Client: The target is a bacterial methyltransferase type 11 domain-containing protein: MKLHLGSGKRFIPDFVHVDLATFPHIDYVQDIRKLTNFKTNSVTLIYACQVLEYFDREEIPEVLKEWKRVLKSKGILRLSVPNFEIICKLYQAGFRLDYFLGTLYGKWTVPNQTIYHKTTFDEQSLTAVLKTAGFKNIAKWDWRKTEHAAIDDYSQAYWPHMDKEKGILMNLNMQGTKP

The starting binder is: MKLIVAGLELDLDSDLVYELTKAILESEGMENAEAVRHYVKVLIAKNGESSAEIRSYGRLIDRVIDEILSQ

Computed backbone of the complex, before any changes:
């Protein structure tokens, strides 16, 4: 079983979709921080794109503990989040702050509220969070080599203008393995 | 700073940044100057590890394009 957490409108074939949204393809309408409908050691892959940065930094260890609980031994947690190091490099090259406000704040409007990113990551800090949660084999992943490569999402977000050939990937794609 | 072009690793310096920026702008056309400016700066950002180097080359790219457009 493979989970797509926080999927929203996106559908990945052969994944179980879990979101608070009620799109027709959502298999479980629930809070993704608590996977109570899923047994311990039952999942081979968790994919979460543009999810982790919406949690309070202090609650992330408990969320990762719960996600790790449902993973099988050798199961993969695959993450994609905005990459603060890339934002910094582009800023140093002369791009104005206004280009990055969307990436930094992550404004999202739902029917009765506006939500924003609550934290940010670079490679070092995301590695540390995954290591502290007890994941091993922590590494970057190549979206082109995944079973979900055909489904366009922020794990494939290139600057400028989504140019996947000449642009720079704006998201940090990292994964870890449950021992 | 190292730049990878067509699988080859190049040592980047100010003269190469100047000539590369000029060549790309001439190839793409002057009407595309803002797009060229952005893509060449992205190329520097992708391959740079030093903030000072990235900033210096970003400024050089702006100067080269602005000089060409003013002619």

Consultant: Every structure here, like every gain, loss or tie, is computed rather than measured.

Client: The first candidate changes the binder's histidine 38 to glutamine, glycine 48 to alanine and arginine 59 to glutamate. What happens?

Consultant: It is predicted to weaken binding, so the starting design remains the incumbent, our best so far. There, His38 on helix 2 rests against the target's Phe95 and Tyr99, and the backbone of loop residue Gly48 hydrogen-bonds to target Lys89. Arg59 on helix 3 has no lasting contact. The candidate cannot be placed reliably, leaving the cause unclear.

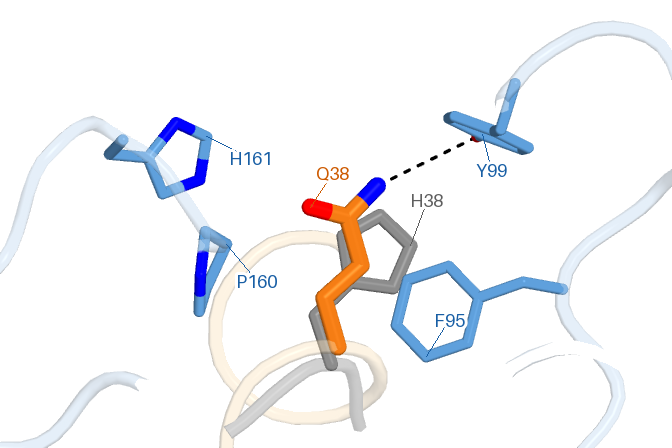
Histidine 38 to glutamine, with the old side chain gray, the new one orange, and target Phe95, Tyr99, Pro160 and His161 blue. Here and below, any dashes link polar atoms that lie close in one sampled model; the text follows the consensus of the predictions, so the two can differ.

Client: What about histidine 38 to lysine with alanine 45 to valine?

Consultant: This pair is predicted to strengthen binding and becomes the incumbent. Lys38 keeps target Phe95 and trades Tyr99 for Trp159 and Pro160. Val45, also on helix 2, keeps target Lys89 and Leu90 and adds Ile168. Lysine's long chain and valine's extra methyl groups plausibly cover these nonpolar surfaces better, though their effects cannot be separated. Binder Lys41 and Lys46 also gain hydrogen bonds to the target backbone at Ala93 and Lys166, respectively, while binder Val42 loses Phe95.

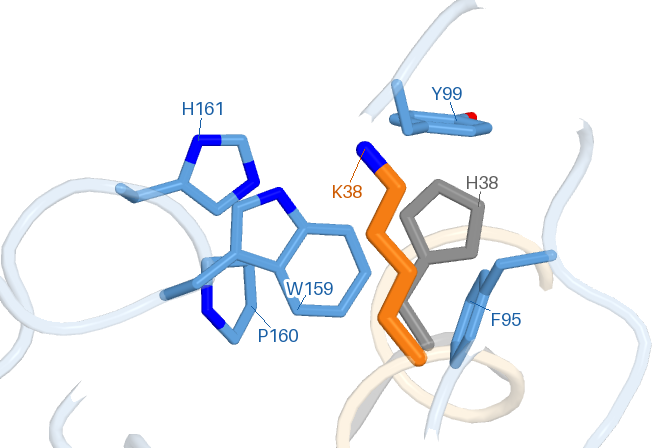
Histidine 38 to lysine, with target Phe95, Tyr99, Trp159 and Pro160.

Client: And tyrosine 39 to phenylalanine, valine 45 to isoleucine and glycine 48 to asparagine?

Consultant: Predicted binding weakens, and the incumbent stays. Tyr39 on helix 2 lies against target Pro160, Asp163 and Lys166 and hydrogen-bonds to Asp163. Phenylalanine, lacking the hydroxyl, keeps only Lys166. Ile45 adds target Ala93, and position 48 just grazes Lys89 either way. The lost tyrosine contacts may matter, but so may the extra bulk at 45.

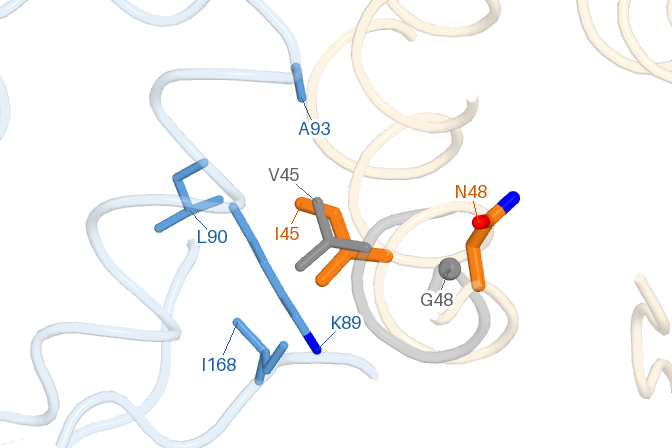
Valine 45 to isoleucine and glycine 48 to asparagine, with target Lys89, Leu90, Ala93 and Ile168.

Client: How does lysine 46 to leucine fare with isoleucine 54 to methionine?

Consultant: The pair is predicted to weaken binding greatly and is dropped. In the incumbent, Lys46 on helix 2 hydrogen-bonds to the target backbone at Lys166 and Gly167 and leans on Ile168. Ile54 on helix 3 nestles against target Lys89, Gln92 and Ala93. Leucine's side chain cannot form those bonds, and methionine is longer and floppier than isoleucine. With no dependable arrangement for the candidate, both explanations are conjecture.

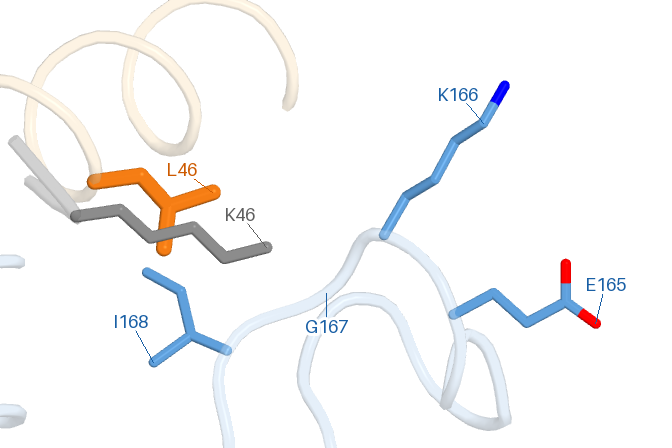
Lysine 46 to leucine, with target Glu165, Lys166, Gly167 and Ile168.

Client: What about threonine 21 to valine, arginine 55 to glutamine and serine 56 to alanine?

Consultant: Together they are predicted to strengthen binding, and all three are carried forward. On helix 3, Arg55 only brushes target Gln92, whereas Gln55 hydrogen-bonds to it, perhaps because the shorter amide suits that distance. Position 21 on helix 1 and position 56 on helix 3 make no stable target contact before or after, but could help through the fold.

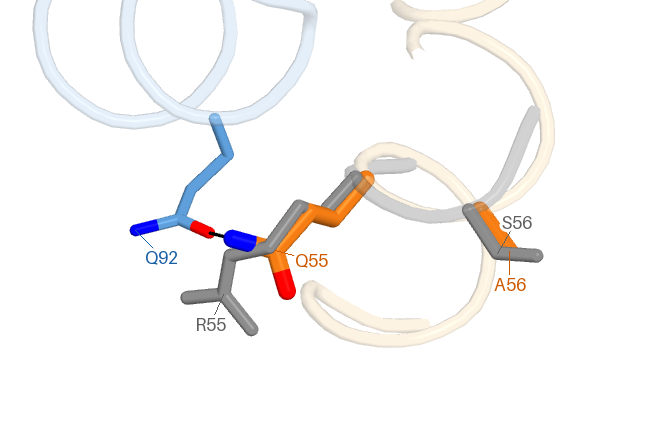
Arginine 55 to glutamine and serine 56 to alanine, with target Gln92.

Client: And tyrosine 39 to threonine with isoleucine 65 to phenylalanine?

Consultant: A large weakening of binding is predicted, so neither is kept. The short Thr39 gives up tyrosine's contacts with target Pro160, Asp163 and Lys166, including the hydrogen bond, although binder Val42 regains target Phe95. Position 65 on helix 3 stays out of the interface, but a bulky ring there could disturb the binder's own packing.

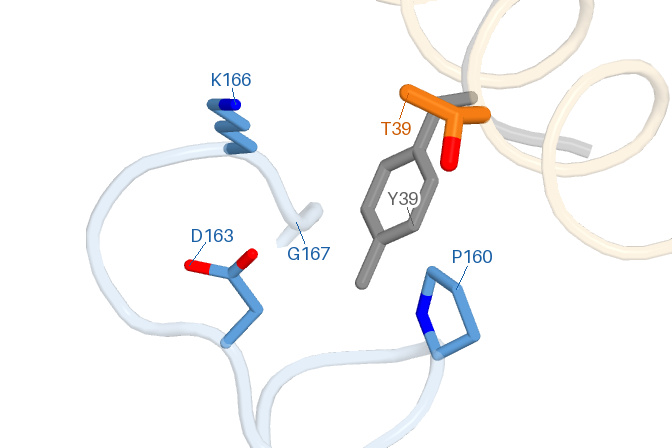
Tyrosine 39 to threonine, with target Pro160, Asp163, Lys166 and Gly167.

Client: Suppose tyrosine 39 to threonine comes with glycine 48 to alanine and glutamine 55 to isoleucine?

Consultant: Predicted binding is about unchanged, and the incumbent holds. Thr39 again loses its grip on the target, position 48 has no regular contact, and Ile55 replaces the hydrogen bond to target Gln92 with packing. Either these companions compensate for losing tyrosine, or Phe65 accounts for much of the previous loss.

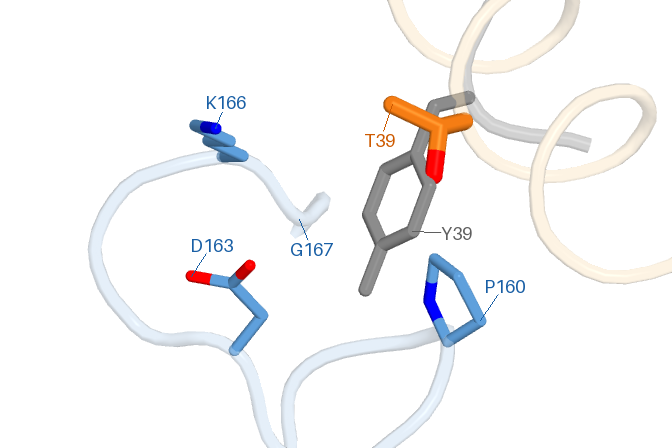
Tyrosine 39 to threonine, shown beside target Pro160, Asp163 and Lys166.

Client: What comes of lysine 38 to histidine, tyrosine 39 to threonine and valine 45 to alanine?

Consultant: This candidate is predicted to weaken binding and is set aside. His38 keeps target Phe95 and hydrogen-bonds to Tyr99, but leaves Trp159 and Pro160. Thr39 scarcely reaches Pro160, and Ala45 loses target Ile168. Binder Lys41 also loses its bond to target Ala93, while binder Val42 picks up Phe95 and Pro160. The new contacts apparently do not repay the lost ones.

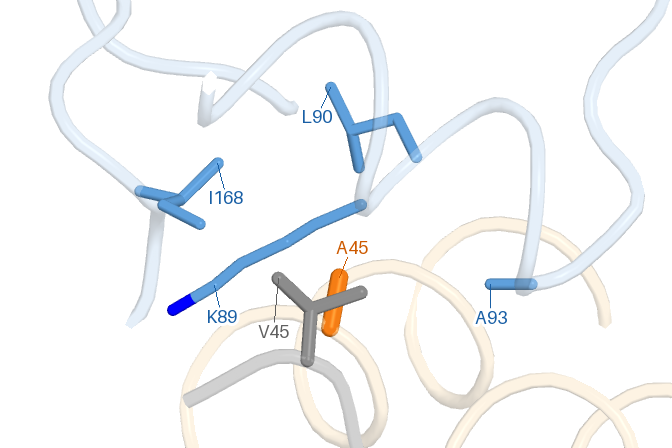
Valine 45 to alanine, with target Lys89, Leu90, Ala93 and Ile168.

Client: And lysine 41 to leucine with isoleucine 54 to histidine?

Consultant: Binding is predicted to weaken sharply, so the incumbent stays. Its Lys41, on helix 2, lies along target Ala93 and Phe95 and hydrogen-bonds to the Ala93 backbone. Leucine removes that donor, while histidine puts a polar ring where Ile54 meets the target helix. Either could hurt, but the candidate's position is too uncertain to read new contacts.

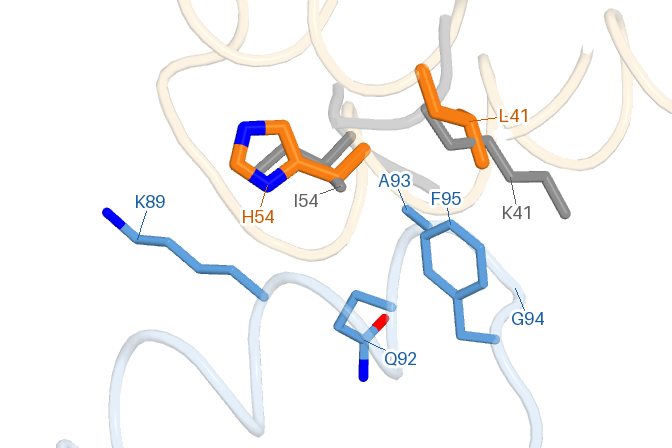
Isoleucine 54 to histidine and lysine 41 to leucine, overlaid on the earlier design's pose, with target Lys89, Gln92, Ala93 and Phe95.

Client: How about lysine 38 to arginine with isoleucine 54 to leucine?

Consultant: Though conservative, these are predicted to weaken binding greatly, and both are discarded. Arg38 retains target Phe95 and Trp159 but loses Pro160. Leu54 retains target Lys89 and Gln92 but loses Ala93, while binder Gln55 gains packing against Gln92. Since charge and hydrophobicity change little, side-chain shape probably matters at one or both sites.

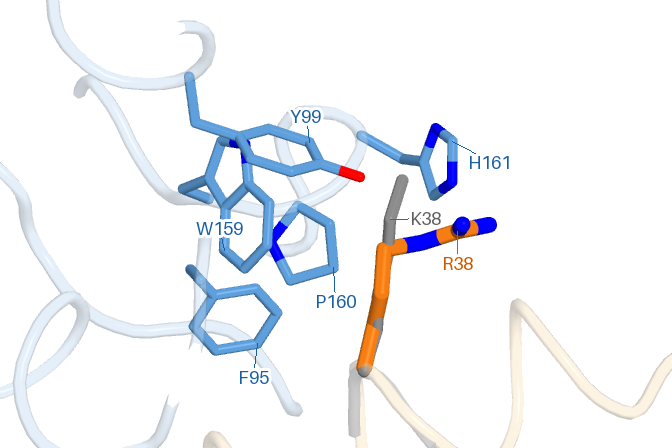
Lysine 38 to arginine, with target Phe95, Tyr99, Trp159 and Pro160.

Client: What happens with leucine 16 to lysine, glutamate 28 to valine and glycine 48 to alanine?

Consultant: The trio is predicted to strengthen binding and joins the incumbent. Loop positions 16 and 48 and helix 1 position 28 have no persistent target contact in either form. Binder Gln55 gains packing against target Gln92, but the contacts do not really explain the result. An effect on the binder's own conformation is possible.

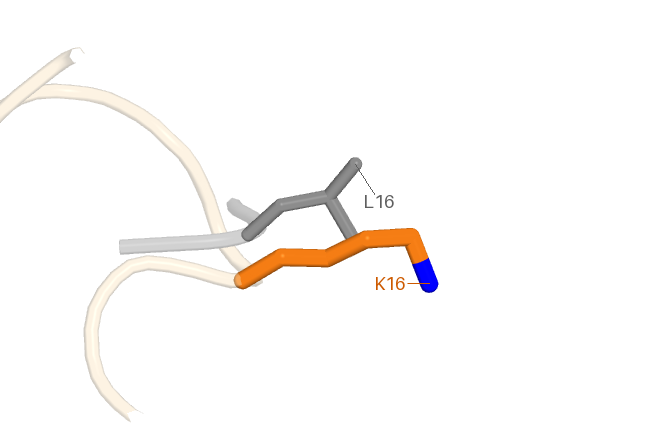
Leucine 16 to lysine, with no target residue near enough to draw.

Client: And lysine 38 to asparagine, tyrosine 39 to arginine and valine 45 to phenylalanine?

Consultant: The prediction is much weaker binding, so none is adopted. The incumbent's Lys38 now spans target Phe95, Tyr99, Trp159 and Pro160, its Tyr39 bonds to target Asp163, and its Val45 fits among target Lys89, Leu90 and Ile168. Asparagine may be too short, arginine a poor stand-in for a ring, and phenylalanine too large, but no trustworthy complex emerges to show this.

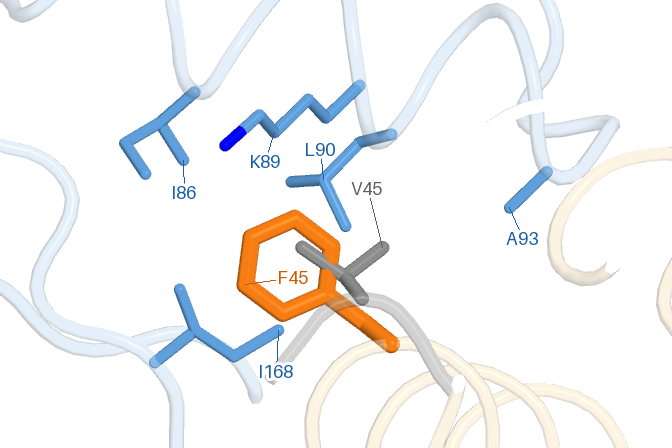
Valine 45 to phenylalanine, with target Ile86, Lys89, Leu90, Ala93 and Ile168.

Client: What about leucine 20 to glutamine, valine 45 to alanine and glutamine 55 to lysine?

Consultant: They are predicted to weaken binding severely, and the incumbent stands. The candidate's contacts are unresolved. Alanine presumably loses Val45's reach to target Ile168, as before, and lysine brings a charge where Gln55 meets target Gln92. Leu20 on helix 1 has no regular target contact, so a polar replacement might act by unsettling the fold.

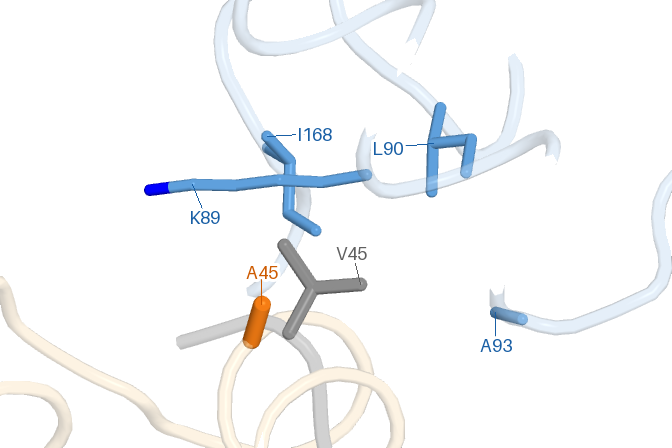
Valine 45 to alanine, shown beside target Lys89, Leu90 and Ile168.

Client: How do lysine 41 to methionine, isoleucine 54 to glutamine and glycine 58 to isoleucine fare?

Consultant: Predicted binding weakens steeply, and the candidate is dropped. It finds no convincing place on the target, so the reasons are inferred. Methionine cannot reproduce Lys41's hydrogen bond to target Ala93, and glutamine makes the Ile54 patch polar. Gly58 on helix 3 already skims Ala93, so isoleucine may crowd it.

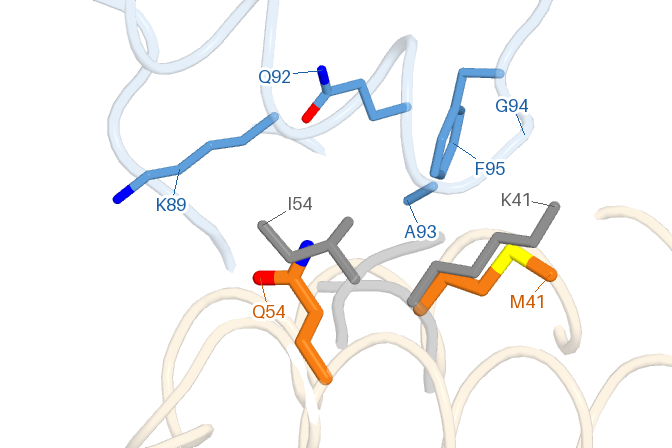
Lysine 41 to methionine and isoleucine 54 to glutamine, with target Lys89, Gln92, Ala93 and Phe95.

Client: And serine 51 to threonine, isoleucine 54 to glutamate and glutamine 55 to threonine?

Consultant: These helix 3 substitutions are predicted to weaken binding greatly and are not kept. In the incumbent, Ser51 lightly touches target Gln92, Gln55 rests on it, and Ile54 covers target Lys89, Gln92 and Ala93. Burying glutamate's charge there could be costly even with Lys89 nearby, though the new geometry is too doubtful to tell.

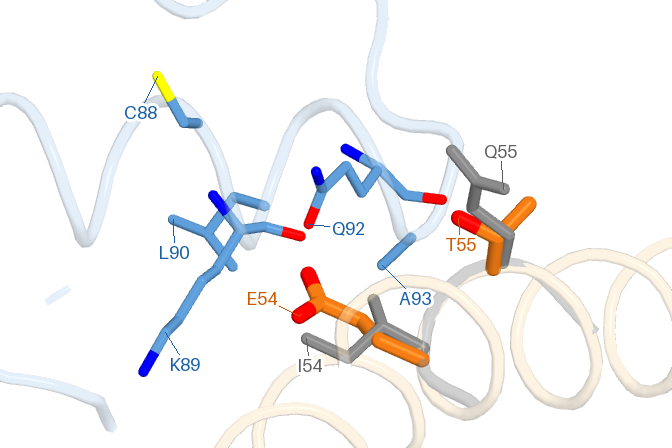
Isoleucine 54 to glutamate and glutamine 55 to threonine, overlaid on the earlier design's pose, with target Lys89, Leu90, Gln92 and Ala93.

Client: Which design is best overall?

Consultant: The eleventh candidate, which has a confidently modelled interface and is predicted to bind far more strongly than the start. It carries Lys16, Val21, Val28, Lys38, Val45, Ala48, Gln55 and Ala56: MKLIVAGLELDLDSDKVYELVKAILESVGMENAEAVRKYVKVLIVKNAESSAEIQAYGRLIDRVIDEILSQ

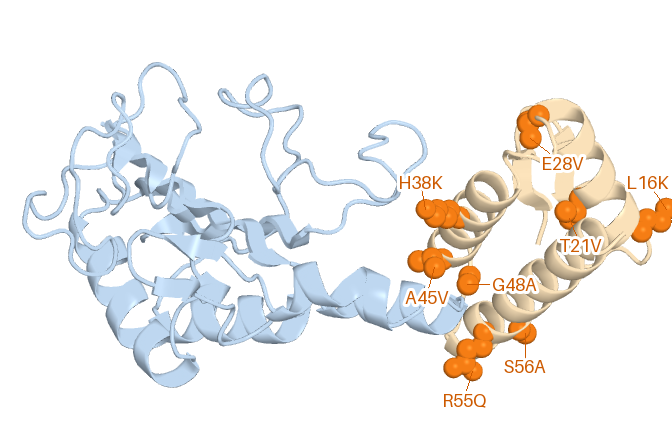
The final complex, with the target pale blue, the binder pale orange, and side chains that differ from the start as orange spheres.

Client: So what does this target want from a binder?

Consultant: The predictions favor an interface carried by binder helices 2 and 3. On helix 2, they favor a long lysine at 38 across the target's aromatic patch and a modest nonpolar valine at 45 reaching target Ile168. Lysines at 41 and 46 combine packing with hydrogen bonds to the target backbone. Binder Val42, never varied, meets target Trp159, Gly167 and Ile168. Tyrosine at 39 bonds to target Asp163, although one combination tolerates its loss.

On helix 3, they favor isoleucine at 54 against target Lys89, Gln92 and Ala93, since every candidate replacing it, even with leucine, is predicted to bind much more weakly. At 55 they favor an uncharged partner for Gln92, such as glutamine. They argue against removing the lysine donors at 41 and 46, swapping Lys38, shrinking or enlarging Val45, and adding bulk at 58. Because every substitution comes with others, each preference remains an inference.